User: How does this nanobody sit on its target, an FMN-binding pyridoxamine 5'-phosphate oxidase from Actinomycetes?

Target: MSSSSQTEQQQITFDEVSGLLAEARNYWICTVRPDSRPHAAPVWAVWRNGCVVFSSPDSTVKARNLETNAEATVHLESGDEVVIVDGHATRVDDEDELRALGAAFTEKYGAITGVAYDLVQARSMGMAVISVRAEVVRGWHAGAAFMANRWTLGPDGLPVAQTSVNAADLA

Starting nanobody: EVKLVESGGGLVQPGGSLRLSCAASGSISDFYQMGWYRQTPGKQRDLVADISDSGKTNYGDSVKGRFTISRDNTKNTVYLQMNSLKPEDTAVYYCYGVSDIGPVYWGQGTQVTVSS

Co-folded model of the target and the binder:
Amino acid sequence: MSSSSQTEQQQITFDEVSGLLAEARNYWICTVRPDSRPHAAPVWAVWRNGCVVFSSPDSTVKARNLETNAEATVHLESGDEVVIVDGHATRVDDEDELRALGAAFTEKYGAITGVAYDLVQARSMGMAVISVRAEVVRGWHAGAAFMANRWTLGPDGLPVAQTSVNAADLA
Amino acid sequence: EVKLVESGGGLVQPGGSLRLSCAASGSISDFYQMGWYRQTPGKQRDLVADISDSGKTNYGDSVKGRFTISRDNTKNTVYLQMNSLKPEDTAVYYCYGVSDIGPVYWGQGTQVTVSS
Repeated sequence: MSSSSQTEQQQITFDEVSGLLAEARNYWICTVRPDSRPHAAPVWAVWRNGCVVFSSPDSTVKARNLETNAEATVHLESGDEVVIVDGHATRVDDEDELRALGAAFTEKYGAITGVAYDLVQARSMGMAVISVRAEVVRGWHAGAAFMANRWTLGPDGLPVAQTSVNAADLA
Repeated sequence: EVKLVESGGGLVQPGGSLRLSCAASGSISDFYQMGWYRQTPGKQRDLVADISDSGKTNYGDSVKGRFTISRDNTKNTVYLQMNSLKPEDTAVYYCYGVSDIGPVYWGQGTQVTVSS
């Protein structure tokens, strides 16, 4: 009975975290309201070049919050394979970048939606395309909370520092 | 699969009226916003009108006062009443729908022709 407990204490790697971010269907974005109250909402997104990129109508609470406070946290759904991204949000307006992102969204979600994403057109229709550049990523496996990892990312989206810590210090 | 199905297009004389309908069906039933764009050959697509799930409307400048958009929340359907039609209104009219988390969805389009 005891041998399985030793294999449950594996420390999550950045490659695993990056894979989870790339593969997730749903993401939770947390933003700050003008009155400093928290807000959380689900989004679809792509993980690309160290950024979590999503689209939303300009008029949504999450989009408006990010206009006044660009700090955001994005986390995945699981409490068993935890991934949390802290980052800075910017709007994507470059048309070549929007076309590349549209292709990425279509590759990821096109089978579910049945349609391709045209983010250049969507922007002209009042959709914001928002890129959250990851500055800090935190992750752990359930049962390995004392072996959580914190990565600081550089501007290229690659880790420049790593600290192995107790998950309670990251929560 | 999400589908948007337009109806109500056709040929009408100047000064006449048409009513377009667009019904949404499929796995996404709650659109944040629905509406209409139109396009003539060789030109950019222009906003005609849209309406949010709360009933807020937006109209293109060239159609204000002549067109009315409305929405039946129970049927996930949007309507465009087009009055005082002009030859300049001749176009393919595309229904669109926006959910909070998905892409923009488009119908296949319906032709409106205003001609004497």

Reply: All structures and binding effects here come from computer predictions, not measurements. Numbering is sequential along each chain, not an antibody scheme.

CDR3 supplies most contacts: Tyr96, Val98, Ile101, Pro103, Val104 and Tyr105 cover a largely hydrophobic surface including target Trp44, Val115, Tyr117, Met125 and Met127, while Asp100 forms a salt bridge with target Lys62. Framework Tyr37 and Trp106 also meet Met125, and CDR1's Tyr32 rests on target Pro57 and hydrogen-bonds to Ser59.

User: True or false: Ile101Glu/Pro103Ala weakens binding.

Reply: True, it is predicted to be far weaker, with no reliable pose. Losing Ile101's packing against target Trp44 and Pro103's rigid ring against Thr113, Val115 and Tyr117 may be responsible.

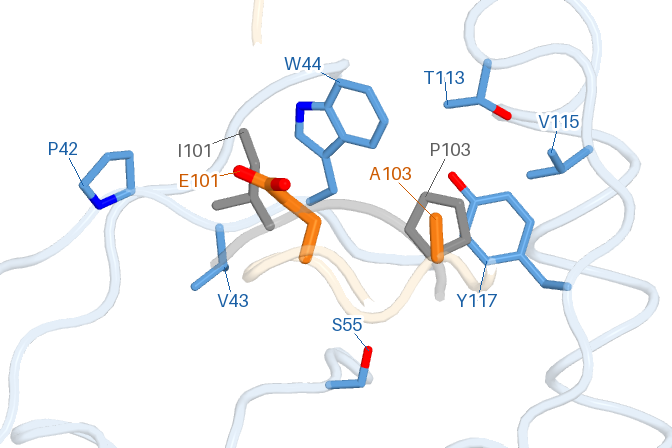
Pro103Ala and Ile101Glu near target Trp44 and Tyr117, with old side chains gray, new ones orange and target residues blue. The close-ups each come from a single predicted structure, whose polar contacts are dashed; the text follows the consensus of the predictions, so the two can differ.

User: Does Ile101Glu/Pro103Ala/Val104Ile do anything to binding?

Reply: Yes, it strengthens predicted binding and becomes the current lead. Only Val104Ile separates it from the previous mutant. The larger isoleucine adds target Gln121 to valine's contacts with Ala122 and Met125, plausibly anchoring the loop. The pose shifts, losing Asp100's salt bridge, while binder Gln33 and Tyr105 gain hydrogen bonds to the backbones of target Met125 and Thr113, respectively.

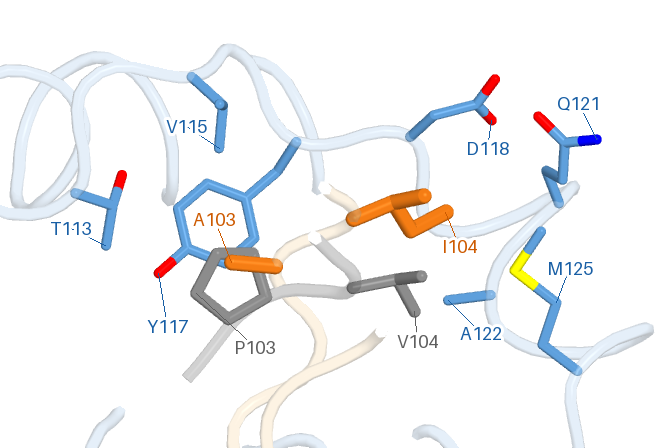
Val104Ile and Pro103Ala with target Tyr117, Gln121, Ala122 and Met125.

User: Does Gln33Arg/Asp100Pro outperform the current lead?

Reply: No, it is predicted to underperform. Arginine keeps the bond to target Met125's backbone, and proline, like aspartate, only grazes the target, so contacts don't explain the decline.

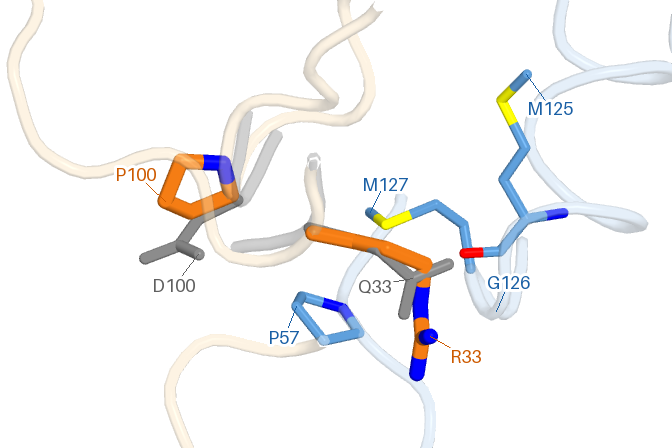
Asp100Pro and Gln33Arg near target Pro57, Met125 and Met127.

User: Is binding preserved with Gly102Met/Ile104Leu/Tyr105Asn?

Reply: No, predicted binding falls sharply and placement becomes uncertain. Methionine adds bulk where glycine skimmed the target, leucine reshapes the anchor, and asparagine removes the ring against target Val115. Any could contribute.

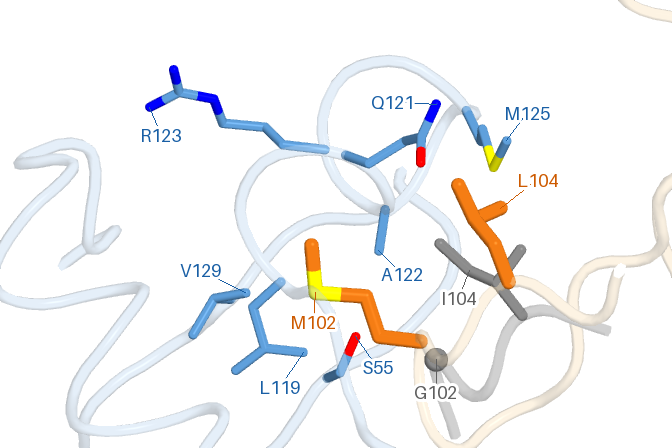
Ile104Leu and Gly102Met laid onto the earlier pose, near target Ser55, Ala122 and Met125.

User: Does Tyr96Ala/Glu101Met lose or gain affinity?

Reply: Neither, by prediction, so the lead stays. Alanine gives up most of tyrosine's contact with target Met125. Methionine keeps target Trp44, adds Val43 and bonds through its backbone to Ser55. The changes may offset each other.

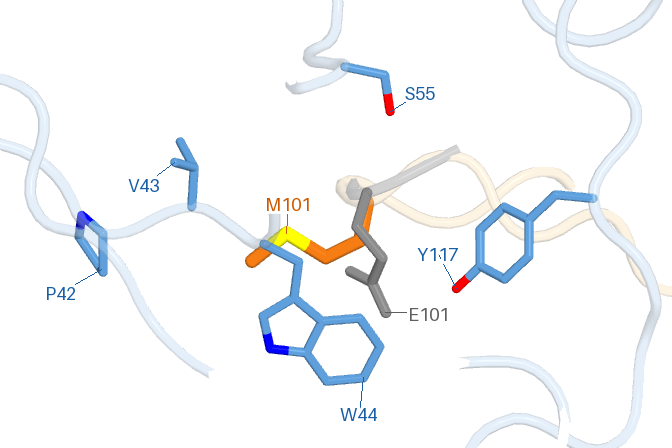
Glu101Met with target Val43, Trp44 and Ser55.

User: Does Ser52Thr/Ser99Met tend to improve or spoil binding?

Reply: It improves modelled binding, and both substitutions carry forward. Position 52 in CDR2 has no consistent contact, and 99 only brushes target Met127, before and after. However, binder Glu101 now packs against and hydrogen-bonds to target Tyr117, suggesting an indirect effect on the loop.

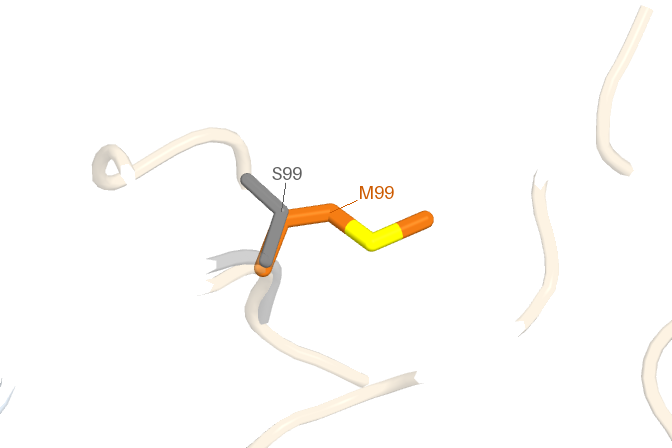
Ser99Met, with no target residue close enough to draw.

User: True or false: Tyr96Phe/Ile104Val weakens binding.

Reply: True, greatly, in a prediction that finds no dependable pose. Position 96 loses its hydroxyl near target Met125, and 104 shrinks. The first mutant's similar result with Val104 makes valine the likelier cause.

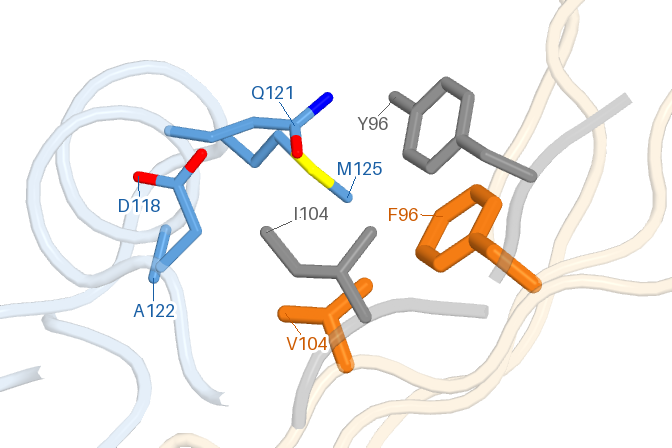
Ile104Val and Tyr96Phe near target Gln121, Ala122 and Met125.

User: Does Val98Leu affect binding at all?

Reply: Yes, it strengthens computed binding and gives the new lead. Both residues touch target Met125 and Met127, but leucine's longer hydrophobic side chain probably fits these flexible methionines more snugly.

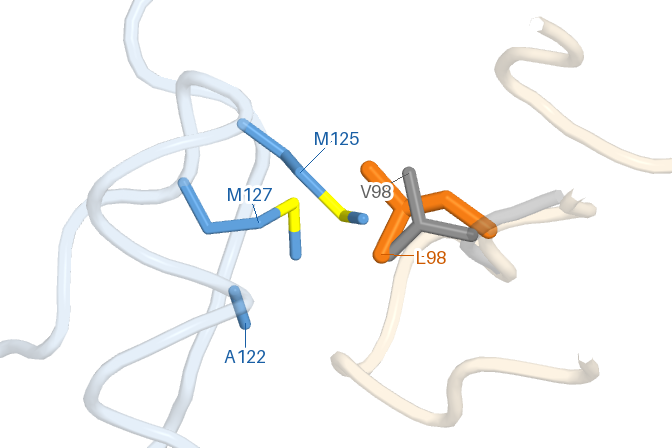
Val98Leu with target Ala122, Met125 and Met127.

User: Is it correct that Tyr96Asp/Leu98Glu/Glu101Asp outperforms the current lead?

Reply: No, it is predicted to do far worse, without a trustworthy pose. Carboxylates replace side chains that packed against the target's methionines, where burying charge is probably costly. Asp101 may also be too short to reach target Tyr117.

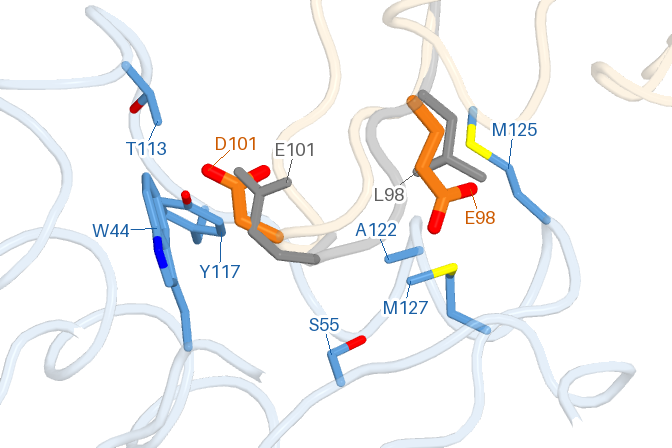
Glu101Asp and Leu98Glu laid onto the earlier pose, near target Trp44, Tyr117, Met125 and Met127.

User: Is binding preserved with Glu101Phe?

Reply: No, expected binding is greatly reduced. Phenylalanine still meets target Trp44 but loses both packing and hydrogen bonding with Tyr117. This lone substitution suggests that a polar tip serves the lead better here than an aromatic ring.

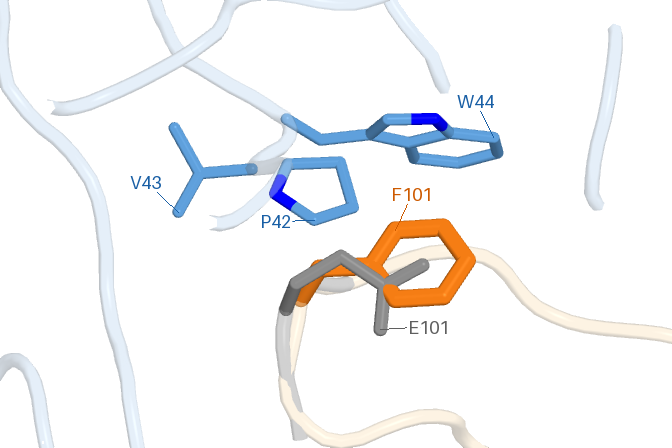
Glu101Phe near target Pro42, Val43 and Trp44, with the old binder laid onto the new pose.

User: Does Gln33Arg/Glu101Tyr lose or gain affinity?

Reply: It loses predicted affinity. Arg33 retains the bond to target Met125's backbone. Tyr101 keeps target Trp44 and adds a backbone bond to Ser55, and both it and binder Ala103 pick up target Thr113. These gains apparently cannot replace Glu101's hold on Tyr117, though arginine may contribute.

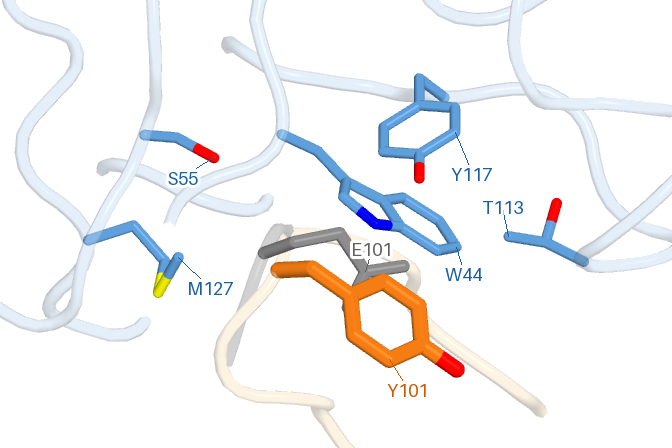
Glu101Tyr with target Trp44, Ser55, Thr113 and Tyr117.

User: Does Gln33Pro/Tyr96Met/Leu98Asp improve or spoil binding?

Reply: It severely spoils predicted binding, leaving the pose unresolved. All three positions contacted target Met125. Proline cannot donate glutamine's hydrogen bond, methionine replaces a ring, and aspartate brings charge to a greasy patch.

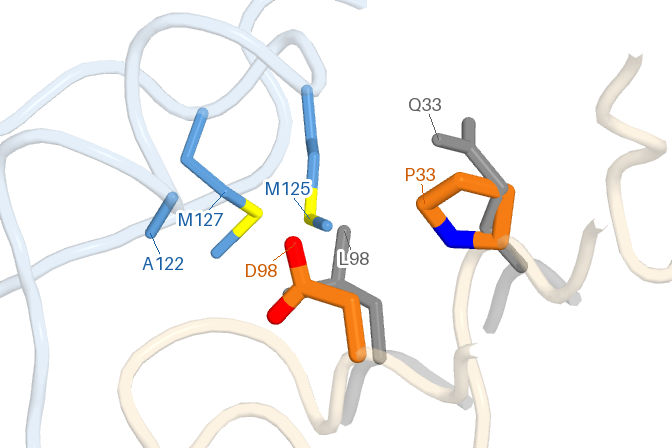
Leu98Asp and Gln33Pro laid onto the earlier pose, near target Met125 and Met127.

User: True or false: Tyr96Met/Ile104Phe/Tyr105His weakens binding.

Reply: True, it is modelled as much weaker, with no settled placement. Phenylalanine may crowd the target helix at Gln121 and Ala122, but replacing the tyrosines against target Met125 and Val115 could also matter.

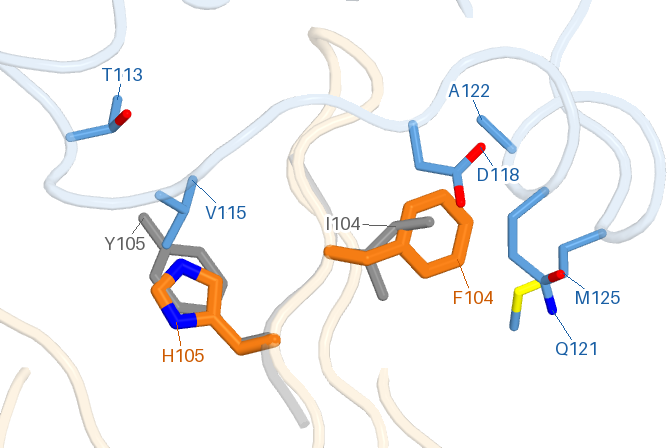
Ile104Phe and Tyr105His near target Thr113, Val115, Gln121 and Ala122.

User: Does Asp100Ser/Ala103Leu/Tyr105Arg do anything to binding?

Reply: Yes, it greatly weakens predicted binding. Serine keeps target Pro57, and leucine adds Thr113 and Val115 to alanine's Tyr117 contact. Arginine retains the Thr113 bond but loses Val115. Binder Glu101 trades target Tyr117 for a backbone bond to Ser55, perhaps displaced by the bulkier Leu103.

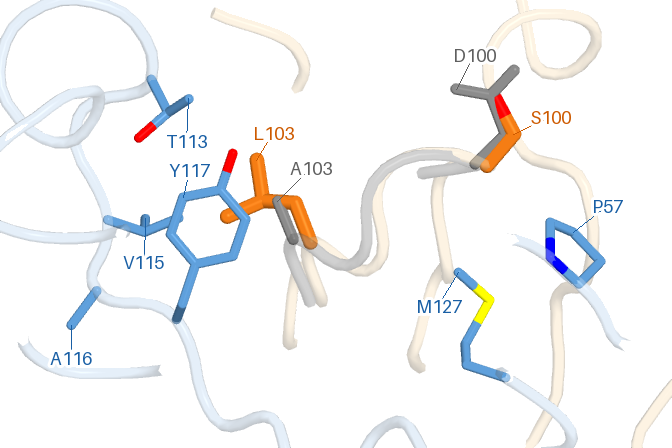
Ala103Leu and Asp100Ser with target Pro57, Thr113, Val115 and Tyr117.

User: Does Ile104Tyr outperform the current lead?

Reply: No, it falls far behind in the prediction and yields no convincing pose. The large, polar-tipped ring probably cannot fit where isoleucine nestles among target Gln121, Ala122 and Met125.

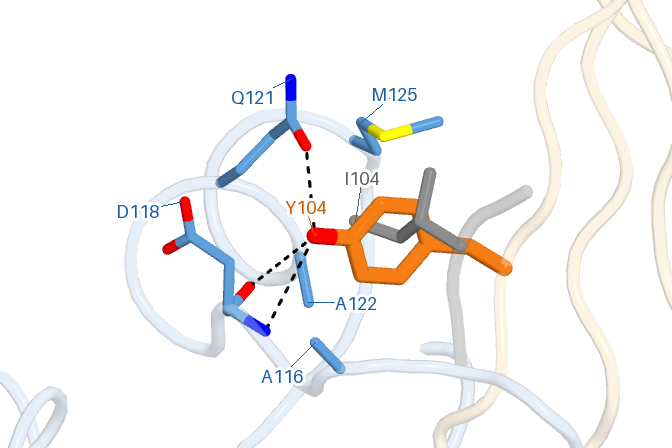
Ile104Tyr beside target Gln121, Ala122 and Met125.

User: Is binding preserved with Tyr32Ile/Glu101Leu/Ile104Ser?

Reply: No, computed binding drops steeply, and the pose is unreliable. The substitutions remove the groups that hydrogen-bond to target Ser59 and Tyr117 and make the hydrophobic anchor small and polar. Their effects cannot be separated.

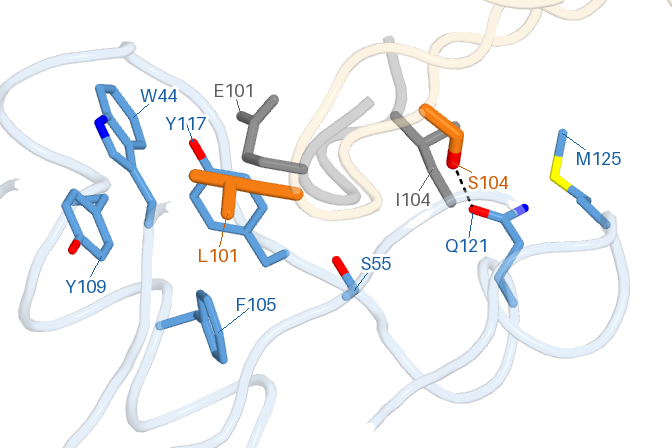
Glu101Leu and Ile104Ser near target Trp44, Tyr117, Gln121 and Met125.

User: Does Leu98Ile/Glu101Tyr lose or gain affinity?

Reply: It loses much of its predicted affinity. Ile98 keeps both target methionines and adds Ala122. Tyr101 keeps target Trp44 and bonds through its backbone to Ser55, but again abandons Tyr117. Binder Tyr32 also loses its bond to target Ser59. The lost hydrogen bonds plausibly outweigh the gains.

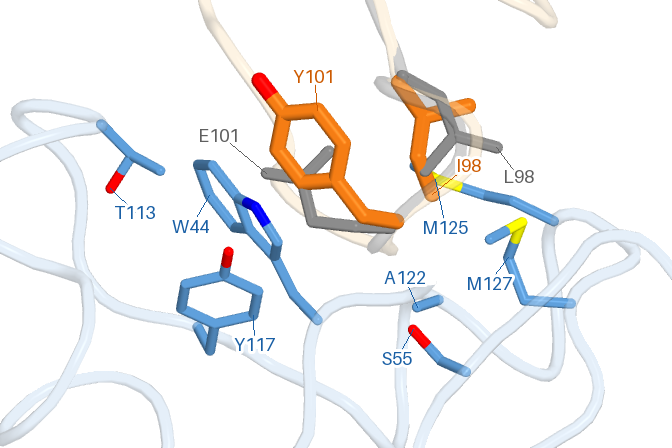
Glu101Tyr and Leu98Ile with target Trp44, Tyr117, Met125 and Met127.

User: Which design is best overall?

Reply: The one carrying Ser52Thr/Val98Leu/Ser99Met/Ile101Glu/Pro103Ala/Val104Ile. It is predicted to bind far better than the start, with a confidently modelled interface.

Final nanobody: EVKLVESGGGLVQPGGSLRLSCAASGSISDFYQMGWYRQTPGKQRDLVADITDSGKTNYGDSVKGRFTISRDNTKNTVYLQMNSLKPEDTAVYYCYGLMDEGAIYWGQGTQVTVSS

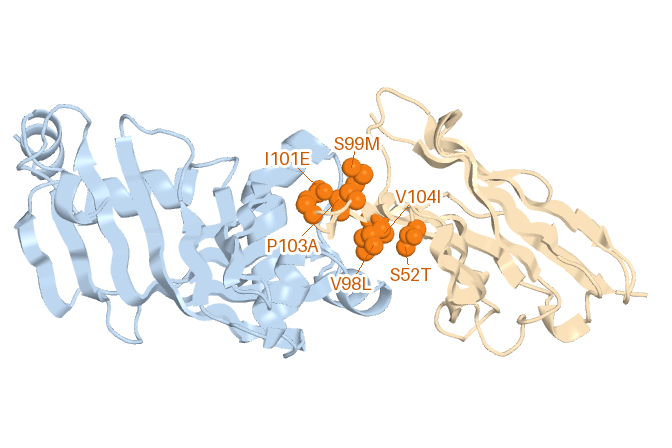
The final complex, target pale blue and binder pale orange, with side chains that differ from the start as orange spheres.

User: What does this target want from a binder?

Reply: The predictions favor well-fitted hydrophobic side chains around target Met125: isoleucine at binder position 104 and leucine at 98, flanked by Tyr37, Tyr96 and Trp106. Of these, Tyr96 seems negotiable, since alanine is tolerated alongside Met101.

They also favor glutamate at 101, lying against target Trp44 and hydrogen-bonding to Tyr117, although methionine is tolerated before that bond appears. The best design keeps a small Ala103 and hydrogen bonds from binder Tyr32, Gln33, Tyr37 and Tyr105 to target Ser59, Met125, Gln121 and Thr113, respectively.

They disfavor aromatic rings at 101 and 104 and, judging only from combined substitutions, smaller residues at 104 and acidic ones facing the target's methionines. Extra contacts do not rescue any mutant that loses Glu101's hold on target Tyr117.